Engineer: The site on this DUF6984 domain-containing protein mixes aromatic, aliphatic and polar side chains on its strands, with several aspartates in the loops. How does a helical minibinder cover the greasy parts while satisfying the polar ones?

Target: MTVIWRELTAAERQIIQRLVRHASHGNIPATWDSEHYRAAEIDAFGSIRLRPRDKADLAAGAAARPVASAYFDDKEKPDPYGPLVDIILFEAAGVLCELQICRSDGGAILREIEADGIFLITCYEQHG

Starting binder: GKEELLKRYSKLLRLVIRKLGREFQPFQEAYQWAVYYFQKNPSPEAREFLEEVIEEMEKILKQ

The predicted pose of the binder on its target:
Amino acid sequence: MTVIWRELTAAERQIIQRLVRHASHGNIPATWDSEHYRAAEIDAFGSIRLRPRDKADLAAGAAARPVASAYFDDKEKPDPYGPLVDIILFEAAGVLCELQICRSDGGAILREIEADGIFLITCYEQHG
Amino acid sequence: GKEELLKRYSKLLRLVIRKLGREFQPFQEAYQWAVYYFQKNPSPEAREFLEEVIEEMEKILKQ
Repeated sequence: MTVIWRELTAAERQIIQRLVRHASHGNIPATWDSEHYRAAEIDAFGSIRLRPRDKADLAAGAAARPVASAYFDDKEKPDPYGPLVDIILFEAAGVLCELQICRSDGGAILREIEADGIFLITCYEQHG
Repeated sequence: GKEELLKRYSKLLRLVIRKLGREFQPFQEAYQWAVYYFQKNPSPEAREFLEEVIEEMEKILKQ
């Protein structure tokens, strides 16, 4: 499959910004600024691989680790018992590398994820 | 199969989140990892991990 690198959509940027703001406790490091990234689509759910514009940042070989996560309800009509969309942002060696999106039941996602609608935003602290 | 396990997980997840609200957040990393691993590579180890998460959710709902 040919990888096509494109600009982030406004929705993708806003989702990433909310996640990194929580993970950085409001002080977003320059390496997590969403304007430094391009996206490649990696599945039908809307997951994207993230690539910094500066190719020097691609030299890291570290394993990907979650930075932050959230949920989104992809039903237009309220369904308090229906499945949720999982959203997980990954980094490797301090560089964002993937925004993973999947519905918890493995089904197709019914509508575009809106940053204003994500909830239970949880950060994964990395002290070191 | 895979689809049946994910459907069971998904149903329980919504009920646990409804019951716990923000108190769910300490479980969130493990639960999303379990589903991520299983969906990406449904190995026996990934299945076992997801089944352990499902059992934990069942216990939470009985409390």

Analyst: The structures and the changes in binding all come from computation, not measurement. Each round makes a replacement in the reference, meaning the best design so far.

Engineer: What does binder Gln25 to Ala do, in helix 2?

Analyst: It is predicted to weaken binding. Glutamine lies against target Leu120 and hydrogen-bonds to Thr122 and the Ile121 backbone. Alanine only grazes Thr122, and its methyl cannot make those bonds, which probably explains the loss. Gln25 stays.

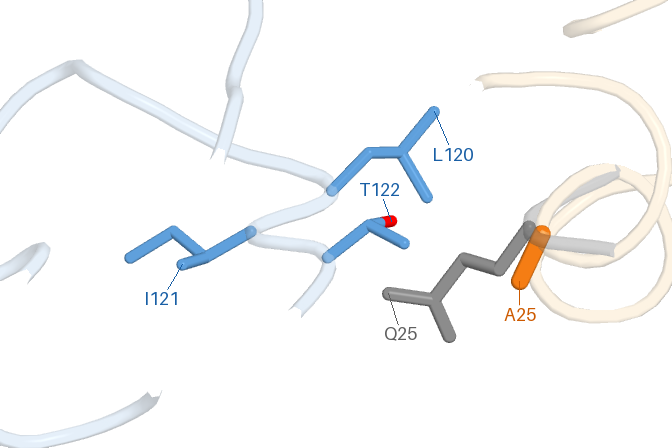
Gln25 to Ala near target Leu120, Ile121 and Thr122, with the old side chain gray, the new orange and target residues blue. Dashes in these pictures mark polar contacts in a single prediction; some don't hold up in repeat predictions, and the text doesn't count them.

Engineer: And Val35 to Asn, further along that helix?

Analyst: This ranks higher and becomes the reference. Valine scarcely reaches target Asp86 and Ser104, whereas asparagine hydrogen-bonds to Asp86. An amide donor plausibly suits that carboxylate better than a hydrocarbon does.

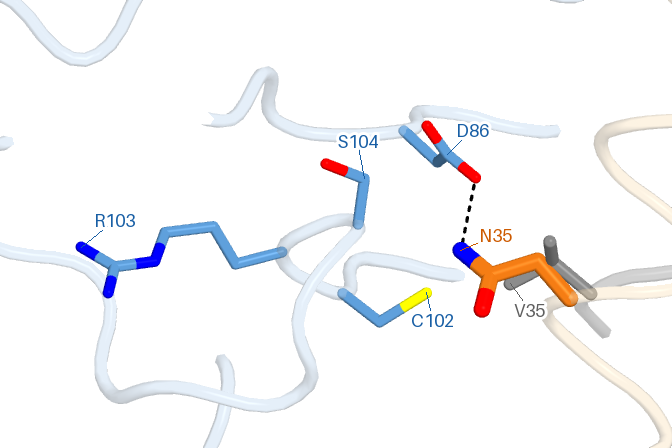
Val35 to Asn near target Asp86 and Ser104.

Engineer: What about Gly21 to Met, in the binder's loop?

Analyst: It ranks far lower, so glycine stays. Gly21 just brushes target Leu120, and the variant has no reliable modelled placement. The turn may need backbone angles that glycine adopts easily.

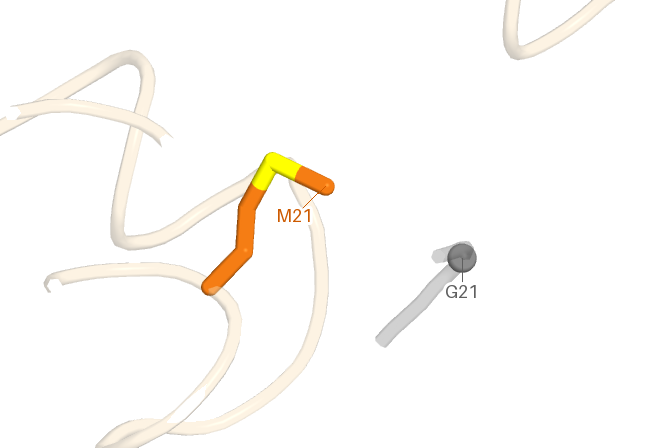
Gly21 to Met, laid onto the earlier pose.

Engineer: How does Leu6 to Asn fare, in helix 1?

Analyst: It is a poorer predicted binder and is dropped. Both side chains rest against target Asp105, so the contacts give no explanation. Asparagine's lower helix propensity may contribute.

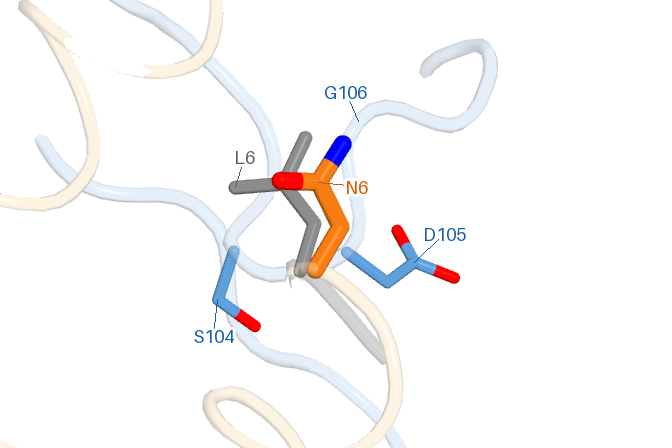
Leu6 to Asn near target Ser104, Asp105 and Gly106.

Engineer: And Leu6 to Tyr?

Analyst: That is predicted to bind much more weakly, although tyrosine also meets target Asp105. Leucine stays, perhaps fitting here better than either an amide or a bulky ring.

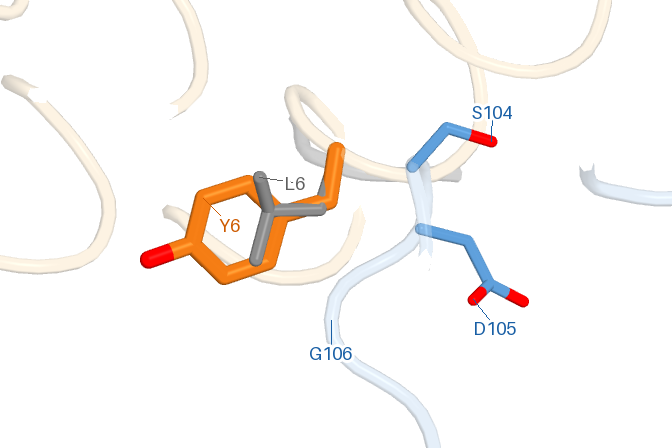
Leu6 to Tyr near target Ser104, Asp105 and Gly106.

Engineer: What comes of Gln39 to Phe, in helix 2?

Analyst: It is predicted to be harmful. Glutamine contacts target Cys102 and hydrogen-bonds to the Arg103 backbone, while phenylalanine lies against Phe45 and Gly106 instead. Binder Arg14 and Gln32 gain hydrogen bonds, and Glu29 leaves target Pro66. The new contacts apparently fail to repay the losses, so glutamine stays.

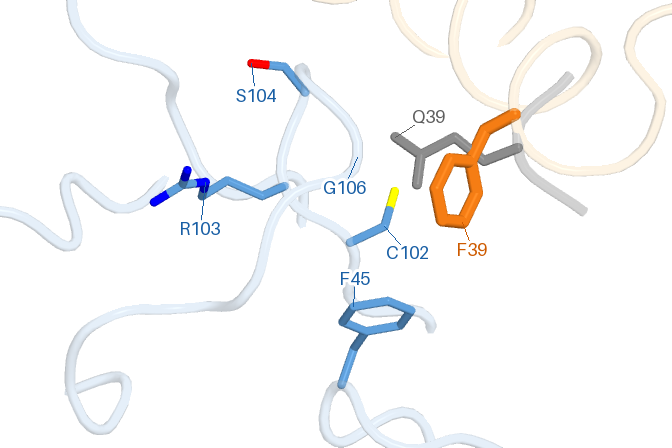
Gln39 to Phe near target Phe45, Cys102, Arg103 and Gly106.

Engineer: What about Leu15 to Phe, in helix 1?

Analyst: It ranks far lower and is discarded. Leucine sits against target Tyr81 in a loop, but the variant cannot be placed with confidence. The large, rigid ring may fit poorly, though no contacts are available to confirm that.

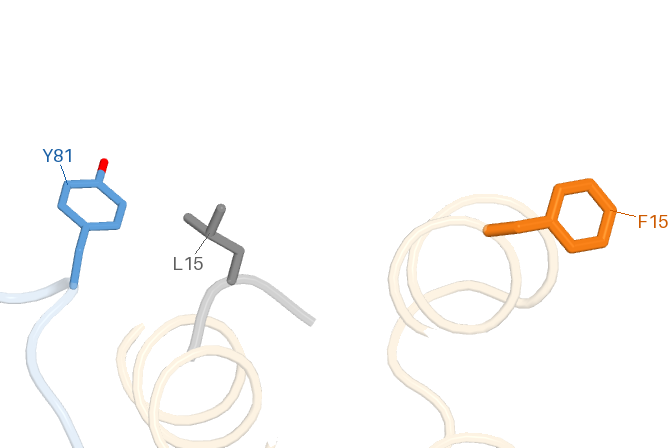
Leu15 to Phe, laid onto the earlier pose beside target Tyr81.

Engineer: And Phe24 to Ser, early in helix 2?

Analyst: This is predicted to weaken binding greatly. Phenylalanine presses against Tyr71 on a target strand, and with serine no dependable complex emerges. A small hydroxyl side chain probably cannot replace that aromatic packing. Phe24 stays.

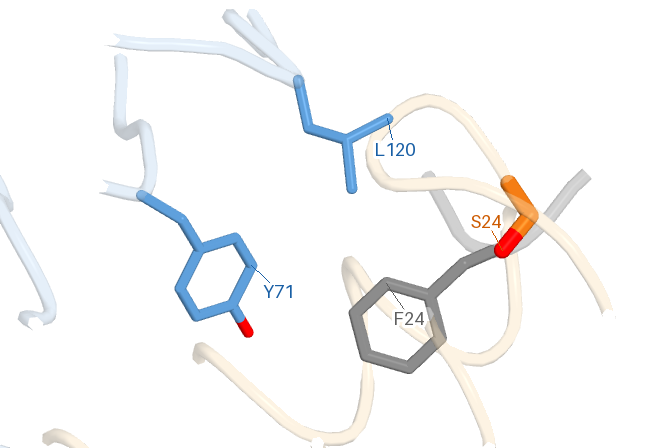
Phe24 to Ser, laid onto the earlier pose near target Tyr71 and Leu120.

Engineer: How about Arg18 to His, in helix 1?

Analyst: It is predicted to be harmless, with no gain, so the reference stands. Arginine lies against target Tyr81, while histidine finds no lasting partner, and binder Gln39 loses touch with target Cys102. Neither contact seems essential.

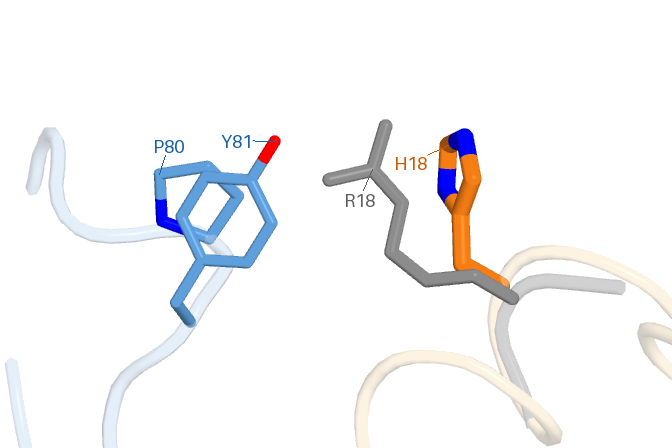
Arg18 to His near target Pro80 and Tyr81.

Engineer: And next door, Ile17 to Val?

Analyst: The variant is predicted to bind more tightly and becomes the reference. Isoleucine touches target Tyr71 and Leu120, whereas valine touches Leu84 and Leu120. Binder Leu13 also gains contact with target Leu84, Asn35 meets target Ser104, and Gln28 hydrogen-bonds to the target's Ser69 backbone. Removing one carbon may let both helices settle better.

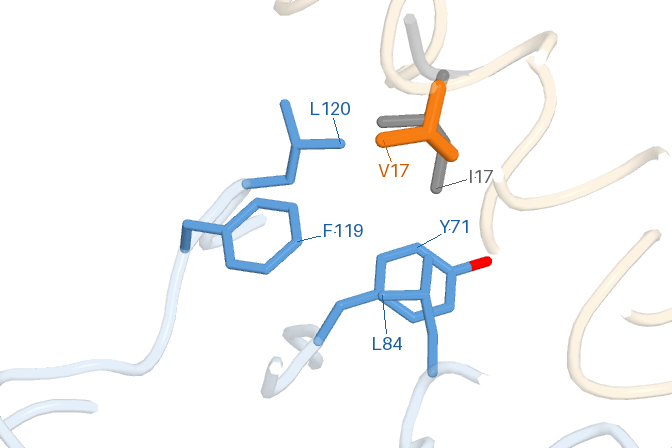
Ile17 to Val near target Tyr71, Leu84 and Leu120.

Engineer: What does Tyr9 to Trp do, in helix 1?

Analyst: It ranks lower, so tyrosine stays. Either ring contacts target Ser104. Binder Trp33 gains contact with target Pro66, but Val17 leaves target Leu120, and the contacts just gained by Gln28 and Asn35 disappear. The larger ring may shift the binder's seating.

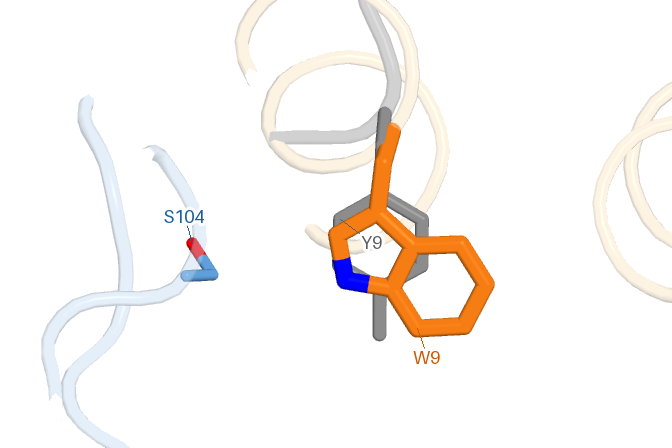
Tyr9 to Trp beside target Ser104.

Engineer: And Arg22 to Ile, at the start of helix 2?

Analyst: It is a far poorer predicted binder and is dropped. Arginine only skims target Leu120, yet the variant has no trustworthy pose. Contacts do not explain this, but a beta-branched residue might disturb the adjoining turn.

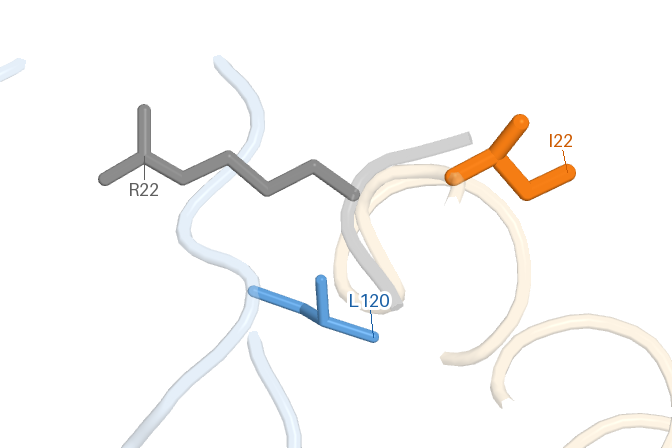
Arg22 to Ile, laid onto the earlier pose near target Leu120.

Engineer: What about Asn35 to Asp?

Analyst: This replacement is predicted to weaken binding. Asparagine hydrogen-bonds to target Asp86 and touches Ser104. Aspartate loses both interactions and puts a negative charge near Asp86, while binder Gln28 loses its bond to the target's Ser69 backbone. With shape so similar, repulsion and the missing donor are likely causes. Asn35 stays.

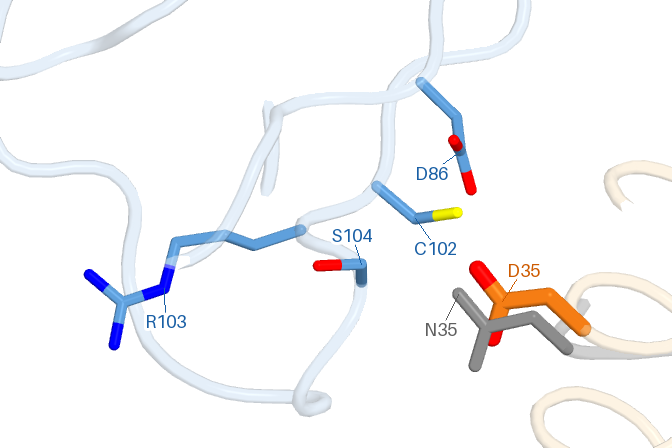
Asn35 to Asp near target Asp86 and Ser104.

Engineer: And Glu29 to Phe, in helix 2?

Analyst: It is predicted to strengthen binding and is carried forward. Glutamate rests against target Tyr124. Phenylalanine keeps that contact and adds Pro66, Ile88 and Phe90, while its backbone hydrogen-bonds to Tyr124. Binder Arg18 also picks up target Pro80. The hydrophobic patch on the strands probably suits a ring better than a charge.

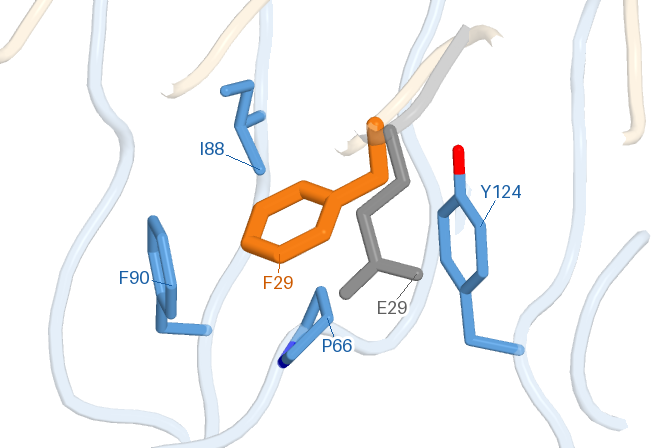
Glu29 to Phe near target Pro66, Ile88, Phe90 and Tyr124.

Engineer: How does Arg14 to Gly fare, in helix 1?

Analyst: It ranks about the same, leaving the reference unchanged. Arginine forms a salt bridge with target Asp73, lies against Pro80, Tyr81 and Leu84, and hydrogen-bonds to the Gly82 and Pro83 backbones. Glycine merely grazes Pro80 and Leu84. Perhaps the cost of ordering and desolvating arginine offsets its contacts.

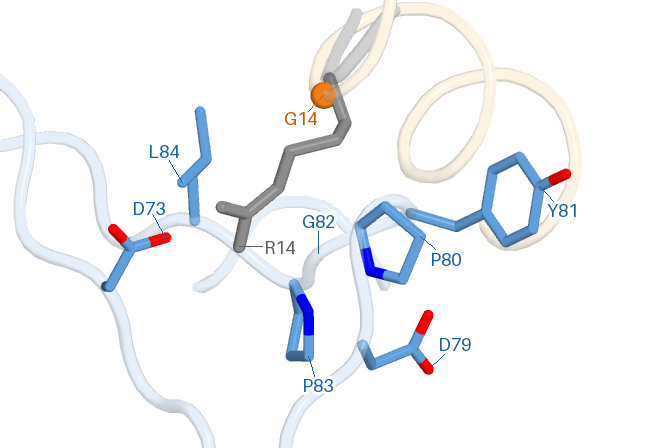
Arg14 to Gly near target Asp73 and Asp79 through Leu84.

Engineer: What about Leu15 to Lys?

Analyst: Predicted binding hardly changes, and leucine stays. Lysine also lies against target Tyr81, presumably through its hydrocarbon stem, although binder Lys11 loses contact with that ring.

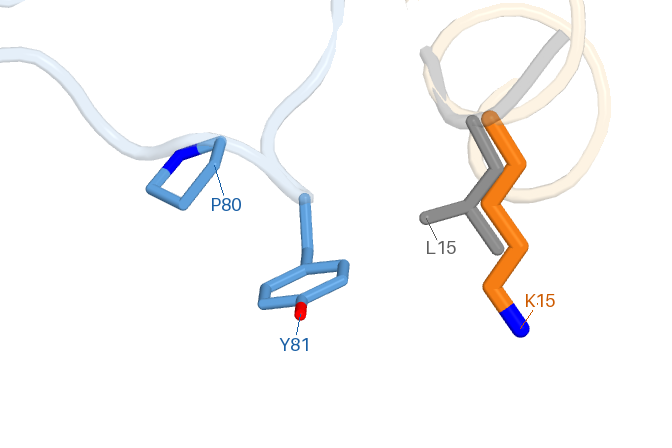
Leu15 to Lys near target Pro80 and Tyr81.

Engineer: And Gln39 to Glu?

Analyst: It is predicted to be very harmful and is rejected. Glutamine hydrogen-bonds to the target's Arg103 backbone, whereas the variant finds no convincing placement. Like phenylalanine, glutamate lacks a side-chain donor, and its charge may also be unwelcome near target Asp105.

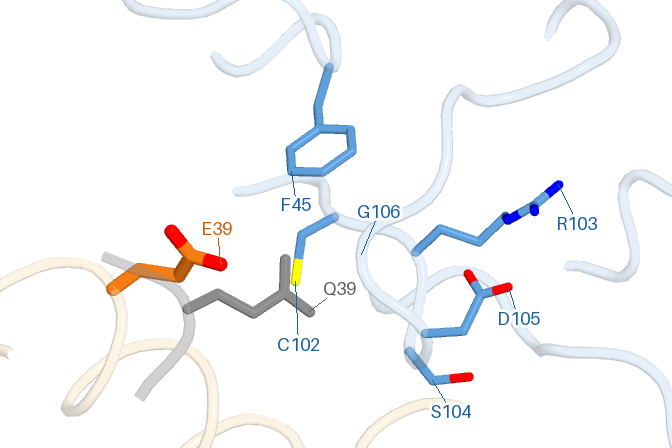
Gln39 to Glu, laid onto the earlier pose near target Cys102, Arg103 and Asp105.

Engineer: What does Leu15 to His do?

Analyst: It ranks about level with the reference, which stands. Histidine keeps the contact with target Tyr81, while binder Lys11 again loses it. The position seems to tolerate polarity and a small ring, so phenylalanine's problem may be its particular shape.

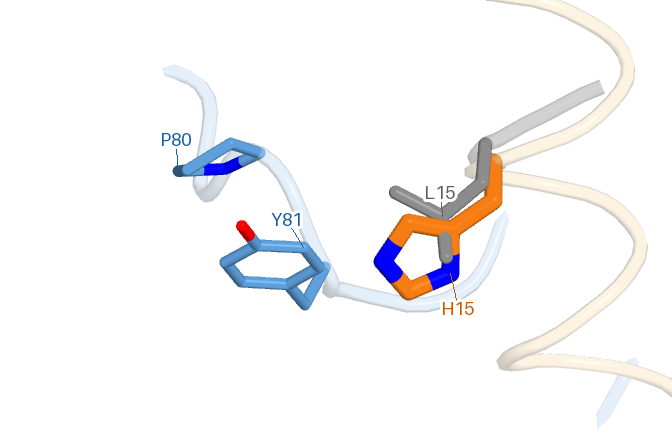
Leu15 to His near target Pro80 and Tyr81.

Engineer: And Arg14 to Met?

Analyst: It ranks far lower, so arginine stays. Arginine engages target Asp73 and the nearby loop, but methionine yields no reliable complex. Lost polar bonds alone cannot explain that, since glycine loses them too. A long nonpolar chain may sit badly against this loop.

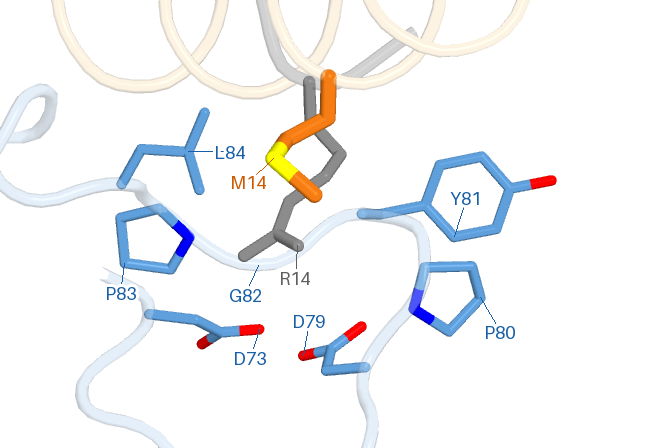
Arg14 to Met, laid onto the earlier pose near target Asp73 and Asp79 through Leu84.

Engineer: Which design comes out best?

Analyst: The one combining Val35 to Asn, Ile17 to Val and Glu29 to Phe. It ranks far higher than the start, with a confidently predicted interface.

Final binder: GKEELLKRYSKLLRLVVRKLGREFQPFQFAYQWANYYFQKNPSPEAREFLEEVIEEMEKILKQ

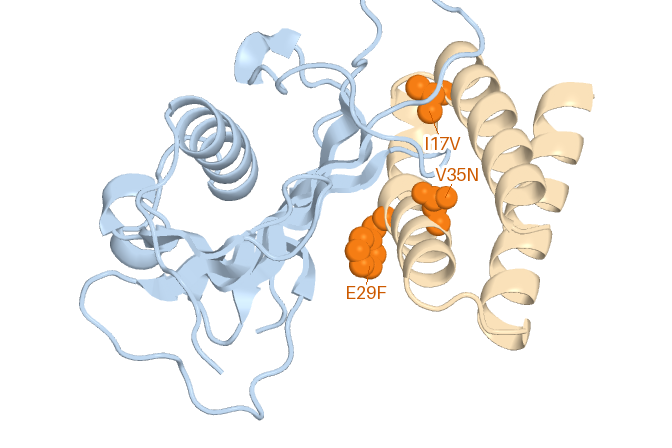
The final complex, with the target pale blue, the binder pale orange and side chains that differ from the start as orange spheres.

Engineer: So what does this target want from a binder?

Analyst: The predictions favor hydrophobic cover: binder Phe24 on target Tyr71, Phe29 on the patch around target Ile88 and Phe90, and a compact Val17 by target Leu120. They also favor neutral amides: Gln25 at target Ile121 and Thr122, Gln39 at the target's Arg103 backbone, and Asn35, which initially bonds to target Asp86 but to the Ser104 backbone in the final model. Binder Gln28 and Gln32 both bond to target Ser69, though no round tests them.

On the binder, the predictions disfavor acids at 35 and 39, larger aromatics at 6 and 9, phenylalanine at 15 and 39, and methionine at 14. They also favor keeping Leu6, along with Gly21 and Arg22 at the turn, even though those two hardly meet the target.